# Greasy Patches and Loose Charges: Designing Against an Isochorismatase-like Domain

Our target is a bacterial isochorismatase-like domain-containing protein, and its site poses a mixed chemical problem. Target residues M22, P26, M40 and L72 offer greasy surface. Around them sit acids E36, E47 and D68, bases K44 and R50, and a polar loop around S71. A binder has to bury the grease without leaving the charges badly matched.

Target sequence: MLSQETNTNMKNKALLIIDIQMFYFPGGSVPLVEPEAAAMNASKILEYARNNNMLVIHIKHDSKAGSDIHSLVSPVEGEKIITKKEANSFNGTDLLDYLKGNNITELIITGMQTHMCVEAATRAAYDLGFKCTVIEDACATRDLKFKDKTIEAMDVHYSTLSALNRTYATIKTTEEFLNKL

The starting point is a 74-residue minibinder, and it is the current lead as we begin.

Starting binder: MNEFERKLRENSEDAELAEITLNIIYKILALRMQGSPAAKAEAARLRPILERGLARLGPEKRAFAEAYRAKYLN

Structure prediction before any mutation:
Amino acid sequence: MLSQETNTNMKNKALLIIDIQMFYFPGGSVPLVEPEAAAMNASKILEYARNNNMLVIHIKHDSKAGSDIHSLVSPVEGEKIITKKEANSFNGTDLLDYLKGNNITELIITGMQTHMCVEAATRAAYDLGFKCTVIEDACATRDLKFKDKTIEAMDVHYSTLSALNRTYATIKTTEEFLNKL
Amino acid sequence: MNEFERKLRENSEDAELAEITLNIIYKILALRMQGSPAAKAEAARLRPILERGLARLGPEKRAFAEAYRAKYLN
């Protein structure tokens, strides 16, 4: 009974792990603010997805250095890995076809950077008809500069999430997402 | 052969070895978070590979990786 209903509910949902790669971590070319905390939360979401037979998709940004997916979210056999060259995970990839071929209608979104590839994928997925949930504490970003202005990472992060909230996605913490079960 | 052992064998630059070594630390952390007997066994199997990675690093990158090991694995 429970496994059948759980399996049916999870059959339409996919976990999208965007660009959690070594170049965003200390020692990498684009270190983020607290990327380990985000990756640890993404690891908890990934464990949940695996235990509930939710489809898992790893998005990997094409990079010459530090391109390895971070071991906290290492892919396993049977999980899809899609390499992209643009911020939008759907552009120039088979992501849409893969999601449709698996009857996916809802995306659970984690990853890096909050303001860039996470935001781009979320908006694109919404426009393509998907229901999106973004896990806020499983996403990370960095301080940005614009001309002589520095925008601190937390302001970048929450400004992006605020823009996505309600219109494009439901925003949840890891704890809020996991405790609904 | 373990993929990390292969990567350590195939690389000789200090920066590349540091990335591989840090990723072993993170893999052991992920296995500890899972906590199953199979995960614990794999974590134990990775520890000598981690020591080999650490031993190949120059002093600055080794100190950096050792600080990360202490932070996440102790």
């Amino acid at each position: 009974m429970l496994s059948q209903e759980t399996n049916t509910n999870m059959k339409n949902k996919a976990l999208l792990i965007i660009d959690i790669q070594m170049f965003y971590f200390p020692g990498g070319s684009v270190p983020l603010v607290e990327p380990e905390a985000a990756a640890m939360n993404a690891s908890k979401i990934l464990e949940y997805a695996r235990n509930n037979n939710m489809l898992v998709i790893h998005i990997k940004h094409d990079s010459k250095a530090g391109s390895d997916i971070h071991s906290l979210v290492s892919p396993v056999e049977g999980e899809k890995i899609i390499t992209k060259k643009e911020a939008n995970s759907f552009n120039g990839t088979d992501l849409l076809d893969y999601l449709k071929g698996n009857n996916i209608t809802e995306l659970i979104i984690t990853g890096m950077q909050t303001h860039m590839c996470v935001e781009a994928a979320t908006r694109a997925a919404y426009d393509l008809g998907f229901k999106c949930t973004v896990i806020e504490d499983a996403c990370a970003t960095r301080d940005l500069k614009f001309k002589d202005k520095t925008i601190e990472a937390m302001d970048v992060h929450y400004s992006t999430l605020s823009a996505l909230n309600r219109t494009y996605a439901t925003i949840k913490t890891t704890e809020e997402f996991l405790n609904k079960l | 052969m373990n993929e990390f052992e292969r990567k350590l064998r195939e690389n000789s630059e200090d920066a590349e070895l540091a990335e591989i070594t840090l990723n072993i630390i993170y893999k052991i952390l992920a296995l500890r978070m899972q906590g199953s007997p199979a995960a614990k066994a794999e974590a134990a199997r990775l520890r000598p590979i981690l020591e080999r990675g650490l031993a190949r690093l120059g002093p600055e990158k080794r100190a950096f990786a050792e600080a990360y090991r202490a932070k996440y694995l102790n």

In the binder's helix 1, K7 forms a salt bridge with target D68, N23 hydrogen-bonds S71, and Y26, L29, A30 and M33 cover the greasy surface. In helix 3, F64, Y68 and Y72 reach P26 and E36. Structures and binding effects alike are computed here: plausible, but never measured.

## Mutant 1: E19I, L22F, Y26E

The E19I, L22F, Y26E variant is set against the current lead, and its predicted binding is inferior. The lead stays. In it, binder E19 packs on target M22 but sits near like-charged D68, L22 grazes M22 and P26, and Y26 packs on M22, E36 and H70. The model gives the mutant no reliable placement, so its new contacts are unknown. One plausible factor is Y26E, which trades an aromatic ring for an acid beside acidic E36.

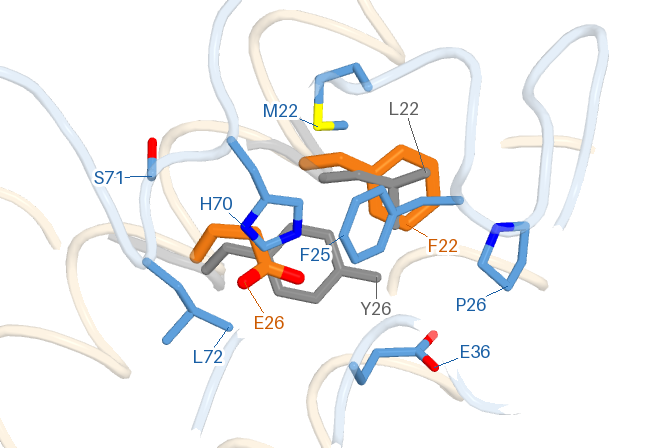
Y26E and L22F laid onto the earlier design's pose, old side chains gray, new ones orange, and target residues including M22, P26, E36 and H70 blue. These views use one predicted model apiece and draw its polar contacts as dashes; the discussion ignores those that don't recur across predictions.

## Mutant 2: K7A, N23S, Y72D

Were the binder to take on K7A, N23S and Y72D, the predicted result would be a loss of binding. None is kept. K7 holds target D68 by charge, N23 hydrogen-bonds S71 through both side chain and backbone, and Y72 packs on E36. The mutant's pose is too uncertain to read. K7A certainly removes the positive charge facing D68, which may contribute, but the three swaps can't be separated.

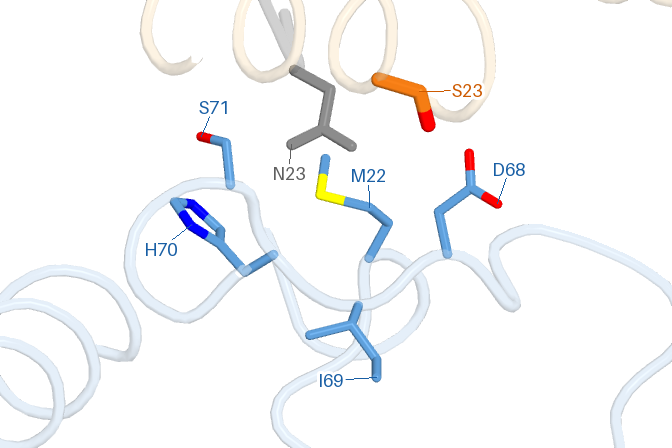
N23S, with target residues M22, D68, I69, H70 and S71.

## Mutant 3: Y26L, Y72V

We try Y26L with Y72V; binding to the target drops, per the model. The current lead is unchanged. Both binder tyrosines pack on target E36, and Y26 also covers M22 and H70. The replacements are greasy but lack the ring and its hydroxyl, a likely handicap beside a charged residue. With no dependable pose, that remains an inference about the pair.

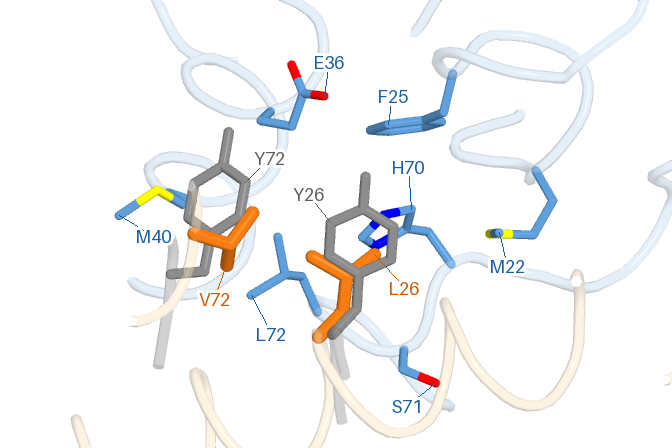
Y26L and Y72V laid onto the earlier design's pose, with target residues including M22, E36, H70 and L72.

## Mutant 4: L22A, K27E, Y68K

After L22A, K27E and Y68K, the binder is predicted to bind less tightly, so the swaps are dropped. In the lead, L22 lightly touches target M22 and P26, K27 packs on S71, and Y68 packs on P26 while hydrogen-bonding E36. The mutant's interface can't be modelled with confidence. L22A shrinks a greasy side chain near greasy neighbors, which may cost something, though the blame can't be divided.

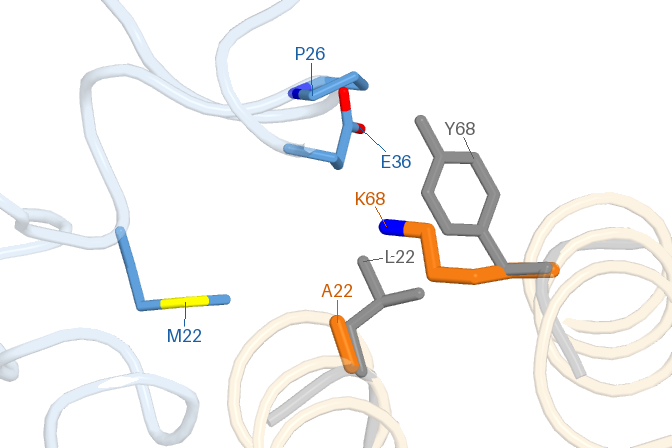
Y68K and L22A laid onto the earlier design's pose, with target residues M22, P26 and E36.

## Mutant 5: E16R, N23Q

Predicted binding after E16R and N23Q is better than that of the current lead, and both swaps carry forward. E16 had no steady contact; R16 forms a salt bridge with target D68. Q23 keeps the hydrogen bonds to S71, adds one from its side chain to the backbone of I69, and packs on M22, H70 and S71. Y26 loses its packing on M22, and K27 its packing on S71. Opposite charge at D68 probably helps, but the two swaps arrive together.

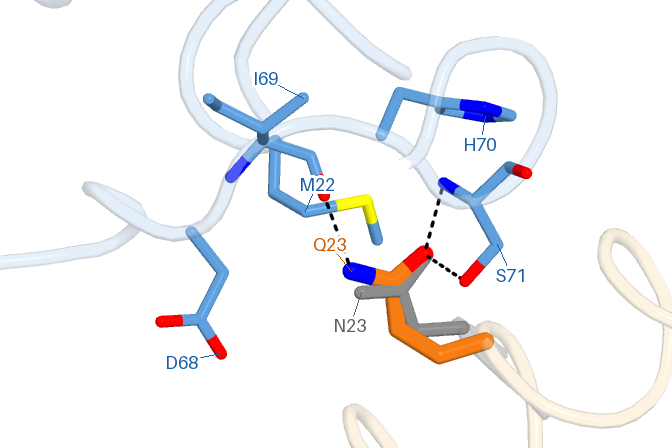
N23Q, with target residues M22, D68, I69, H70 and S71.

## Mutant 6: L29V

Binding to the target after L29V: reduced, tentatively, in the model. L29 stays. In the current lead it packs on target M40 and L72. The variant has no trustworthy pose, but this swap is alone, so the predicted loss belongs to it. Valine is smaller than leucine and probably fills the space between those two residues less well.

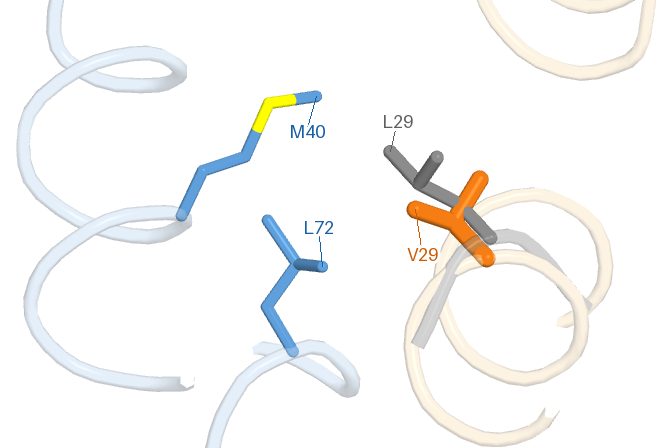
L29V, with target residues M40 and L72.

## Mutant 7: L29V, M33R

The L29V, M33R variant is set against the current lead, and its predicted binding is far inferior. Neither swap is kept. L29 covers target M40 and L72, while M33 packs on M40 and K44. No clear pose emerges. M33R puts a positive charge near K44, also positive, which likely adds to the trouble.

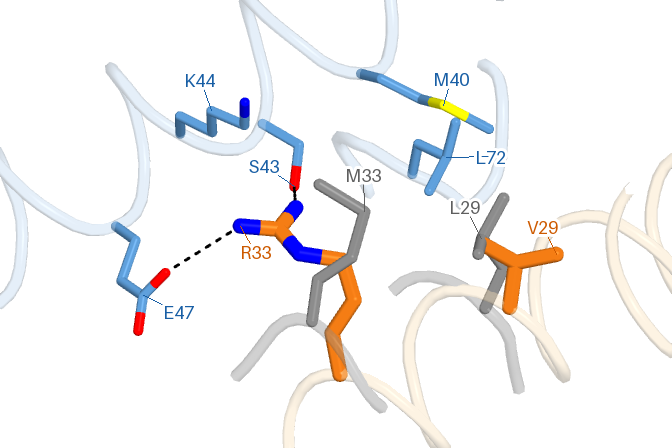
M33R and L29V, with target residues M40, S43, K44, E47 and L72.

## Mutant 8: A30P, Y72H

Were the binder to take on A30P and Y72H, the model expects a large loss of binding. The lead holds its place. A30 packs on target L72 from within helix 1, and Y72 packs on E36. The mutant can't be placed confidently. Proline usually disrupts the middle of a helix, so A30P may disturb the binder itself, though Y72H could share the blame.

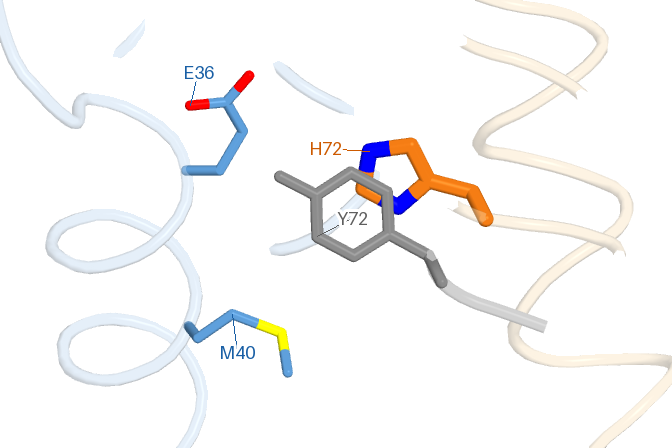
Y72H, with target residues E36 and M40.

## Mutant 9: R16Q, L29I

We try R16Q and L29I; binding to the target drops sharply, per the model. R16 and L29 remain. R16 has its salt bridge with target D68, and L29 its packing on M40 and L72. The mutant's contacts can't be resolved. Glutamine has no charge to offer D68, a likely cost; isoleucine matches leucine in size but not in shape, and its share is unclear.

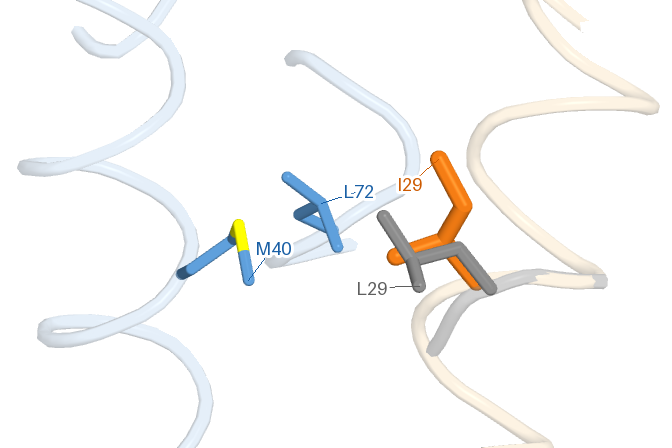
L29I laid onto the earlier design's pose, with target residues M40 and L72.

## Mutant 10: R9L, K27D

After R9L and K27D, the binder is predicted to bind much less tightly, and we discard both. R9 has no steady contact with the target, and K27 only brushes S71 and S74. Such slim contacts don't explain so large a predicted drop, and the variant's uncertain pose offers no further clue.

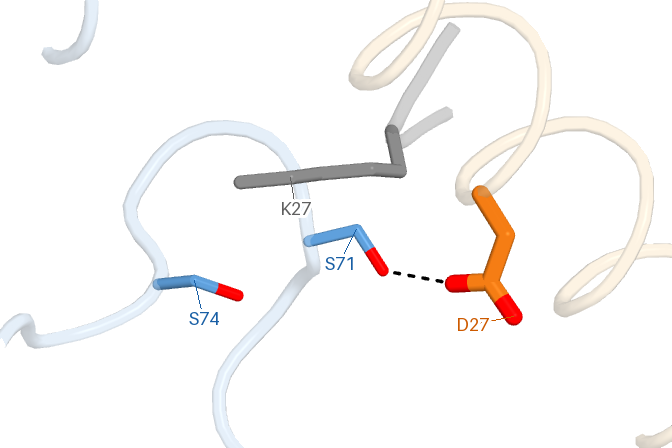
K27D, with target residues S71 and S74.

## Mutant 11: Q34R

Predicted binding after Q34R is better than that of the current lead, so R34 carries forward. Q34 already packed on target E47; R34 keeps that packing and adds a salt bridge. Opposite charge is the likely reason. It comes at a price: R34 lies near like-charged R50, and R16's salt bridge with D68 is missing from this model.

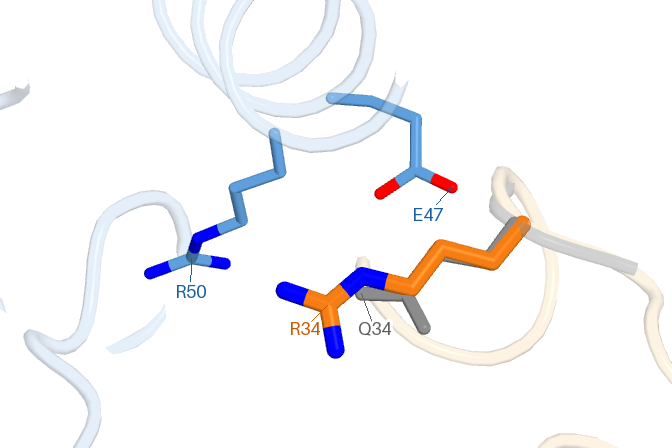
Q34R, with target residues E47 and R50.

## Mutant 12: K7R, S36R, Y68V

Binding to the target after K7R, S36R and Y68V: greatly improved, tentatively, in the model. All three carry forward. S36 touched nothing steadily; R36 forms a salt bridge with target E47 and a hydrogen bond with N51. Position 7 has no steady contact before or after, and V68 gives up Y68's packing on P26. The new contacts at R36 are the likeliest source of the gain, though the swaps weren't tested apart.

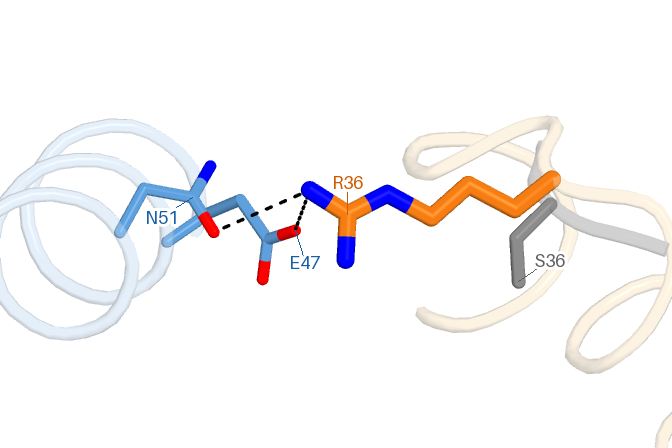
S36R, with target residues E47 and N51.

## Mutant 13: A30G

The A30G variant is set against the current lead, and its predicted binding is inferior. A30 stays. Alanine packs on target L72, whereas glycine, with no side chain, hardly reaches it. Y72 gains a hydrogen bond to E36, evidently without making up the difference. Lost greasy contact is the simplest explanation.

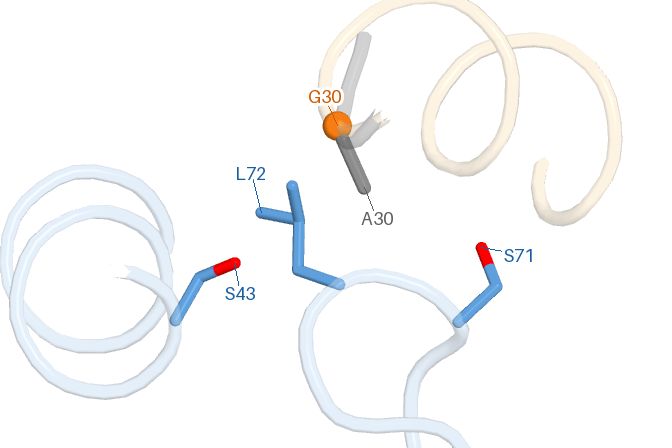
A30G, with target residues S43, S71 and L72.

## Mutant 14: L8I

Were the binder to take on L8I, the predicted result would be no real change in binding. The current lead keeps L8. Neither side chain has a steady contact with the target, which fits the flat outcome.

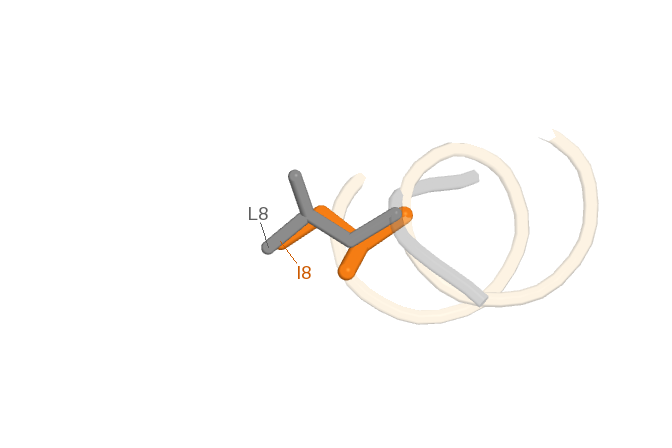
L8I, with no target residue close enough to be drawn.

## Mutant 15: L29A, Y72I

We try L29A and Y72I; binding to the target drops sharply, per the model. Both original residues remain. L29 packs on target M40 and L72, and Y72 on E36. The new pose is unreliable, but alanine is much smaller than leucine and probably leaves M40 and L72 poorly covered. Y72I may add to the loss.

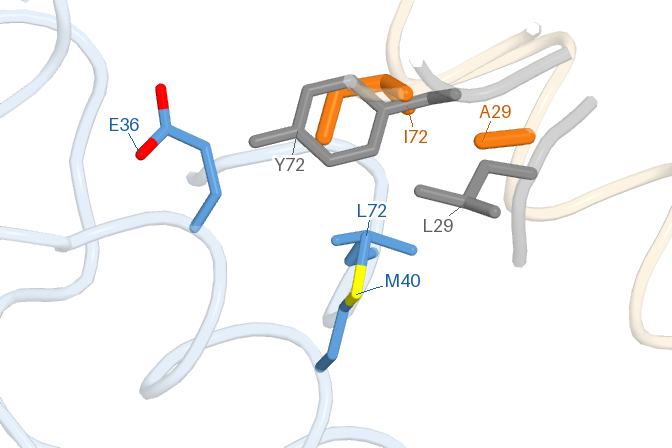
Y72I and L29A, with target residues E36, M40 and L72.

## Mutant 16: L29Q, A30G, R36Q

After L29Q, A30G and R36Q, the binder is predicted to bind far less tightly. The lead is unchanged. At stake are L29's packing on target M40 and L72, A30's on L72, and R36's salt bridge with E47 and hydrogen bond with N51. The model can't settle the mutant's pose. L29Q sets a polar group against greasy residues, one likely cost among three swaps.

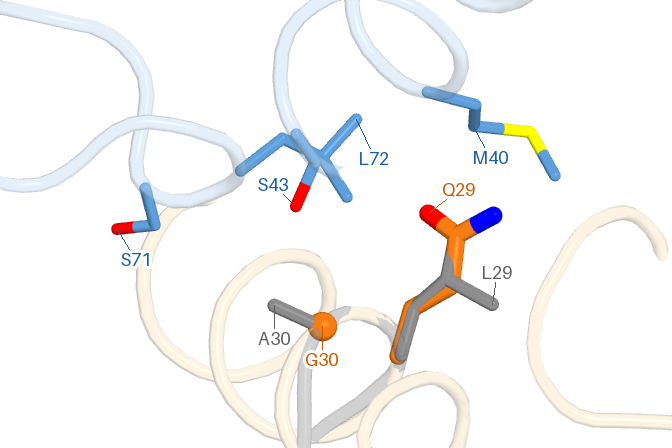
L29Q and A30G laid onto the earlier design's pose, with target residues M40, S43, S71 and L72.

## Mutant 17: E19L

Predicted binding after E19L is worse than that of the current lead, so E19 stays. This is a puzzle: L19 still packs on target M22 and removes a like charge near D68. The model also loses R36's salt bridge with E47, which may matter, but the contacts don't fully explain the result.

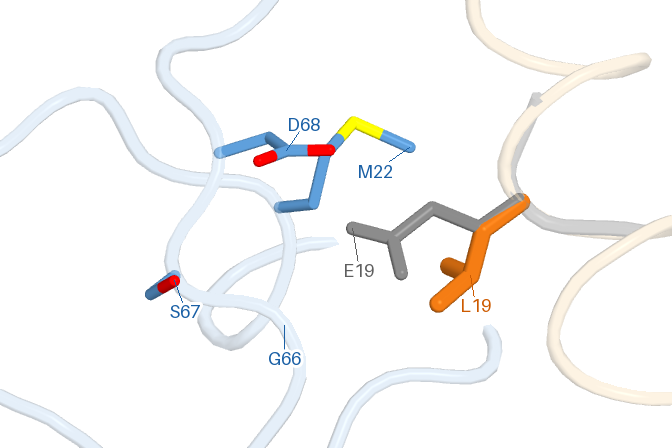
E19L, with target residues M22, G66, S67 and D68.

## The final lead

The overall best is the mutant 12 design, carrying E16R, N23Q, Q34R, K7R, S36R and Y68V. Its binding is predicted to be far better than the start's, with a confidently modelled interface in which R16's salt bridge with D68 is present again.

Final binder: MNEFERRLRENSEDARLAEITLQIIYKILALRMRGRPAAKAEAARLRPILERGLARLGPEKRAFAEAVRAKYLN

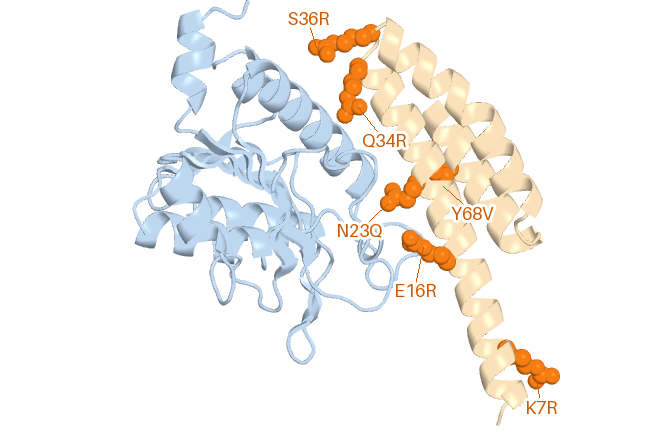
The whole final complex, target pale blue and binder pale orange, with side chains that differ from the start as orange spheres.

## What this target wants

The predictions favor a greasy core on helix 1. Position 29 wants leucine: valine alone is predicted to weaken binding, and isoleucine, alanine and glutamine all appear in losing combinations. Position 30 wants alanine; glycine alone loses, and proline fares badly alongside another swap. M33 seems worth keeping, though arginine there was tried only together with L29V.

Around that core, the predictions favor positive charge facing the target's acids. R34 toward E47 has the cleanest support, since Q34R was tested alone. R36 toward E47 and R16 toward D68 look promising but arrived with other swaps. At position 23, a glutamine that can hydrogen-bond the loop around S71 appears in a winning pair.

Keep tyrosine at 26 and 72, near E36: every replacement sits in a losing combination, though none was isolated. Position 68 is more forgiving, since valine is tolerated in the best design. Leave E19 alone, even though its like charge near D68 looks unfavorable. Above all, the predictions favor avoiding a smaller or more polar side chain at position 29 and, with less certainty, acids beside E36.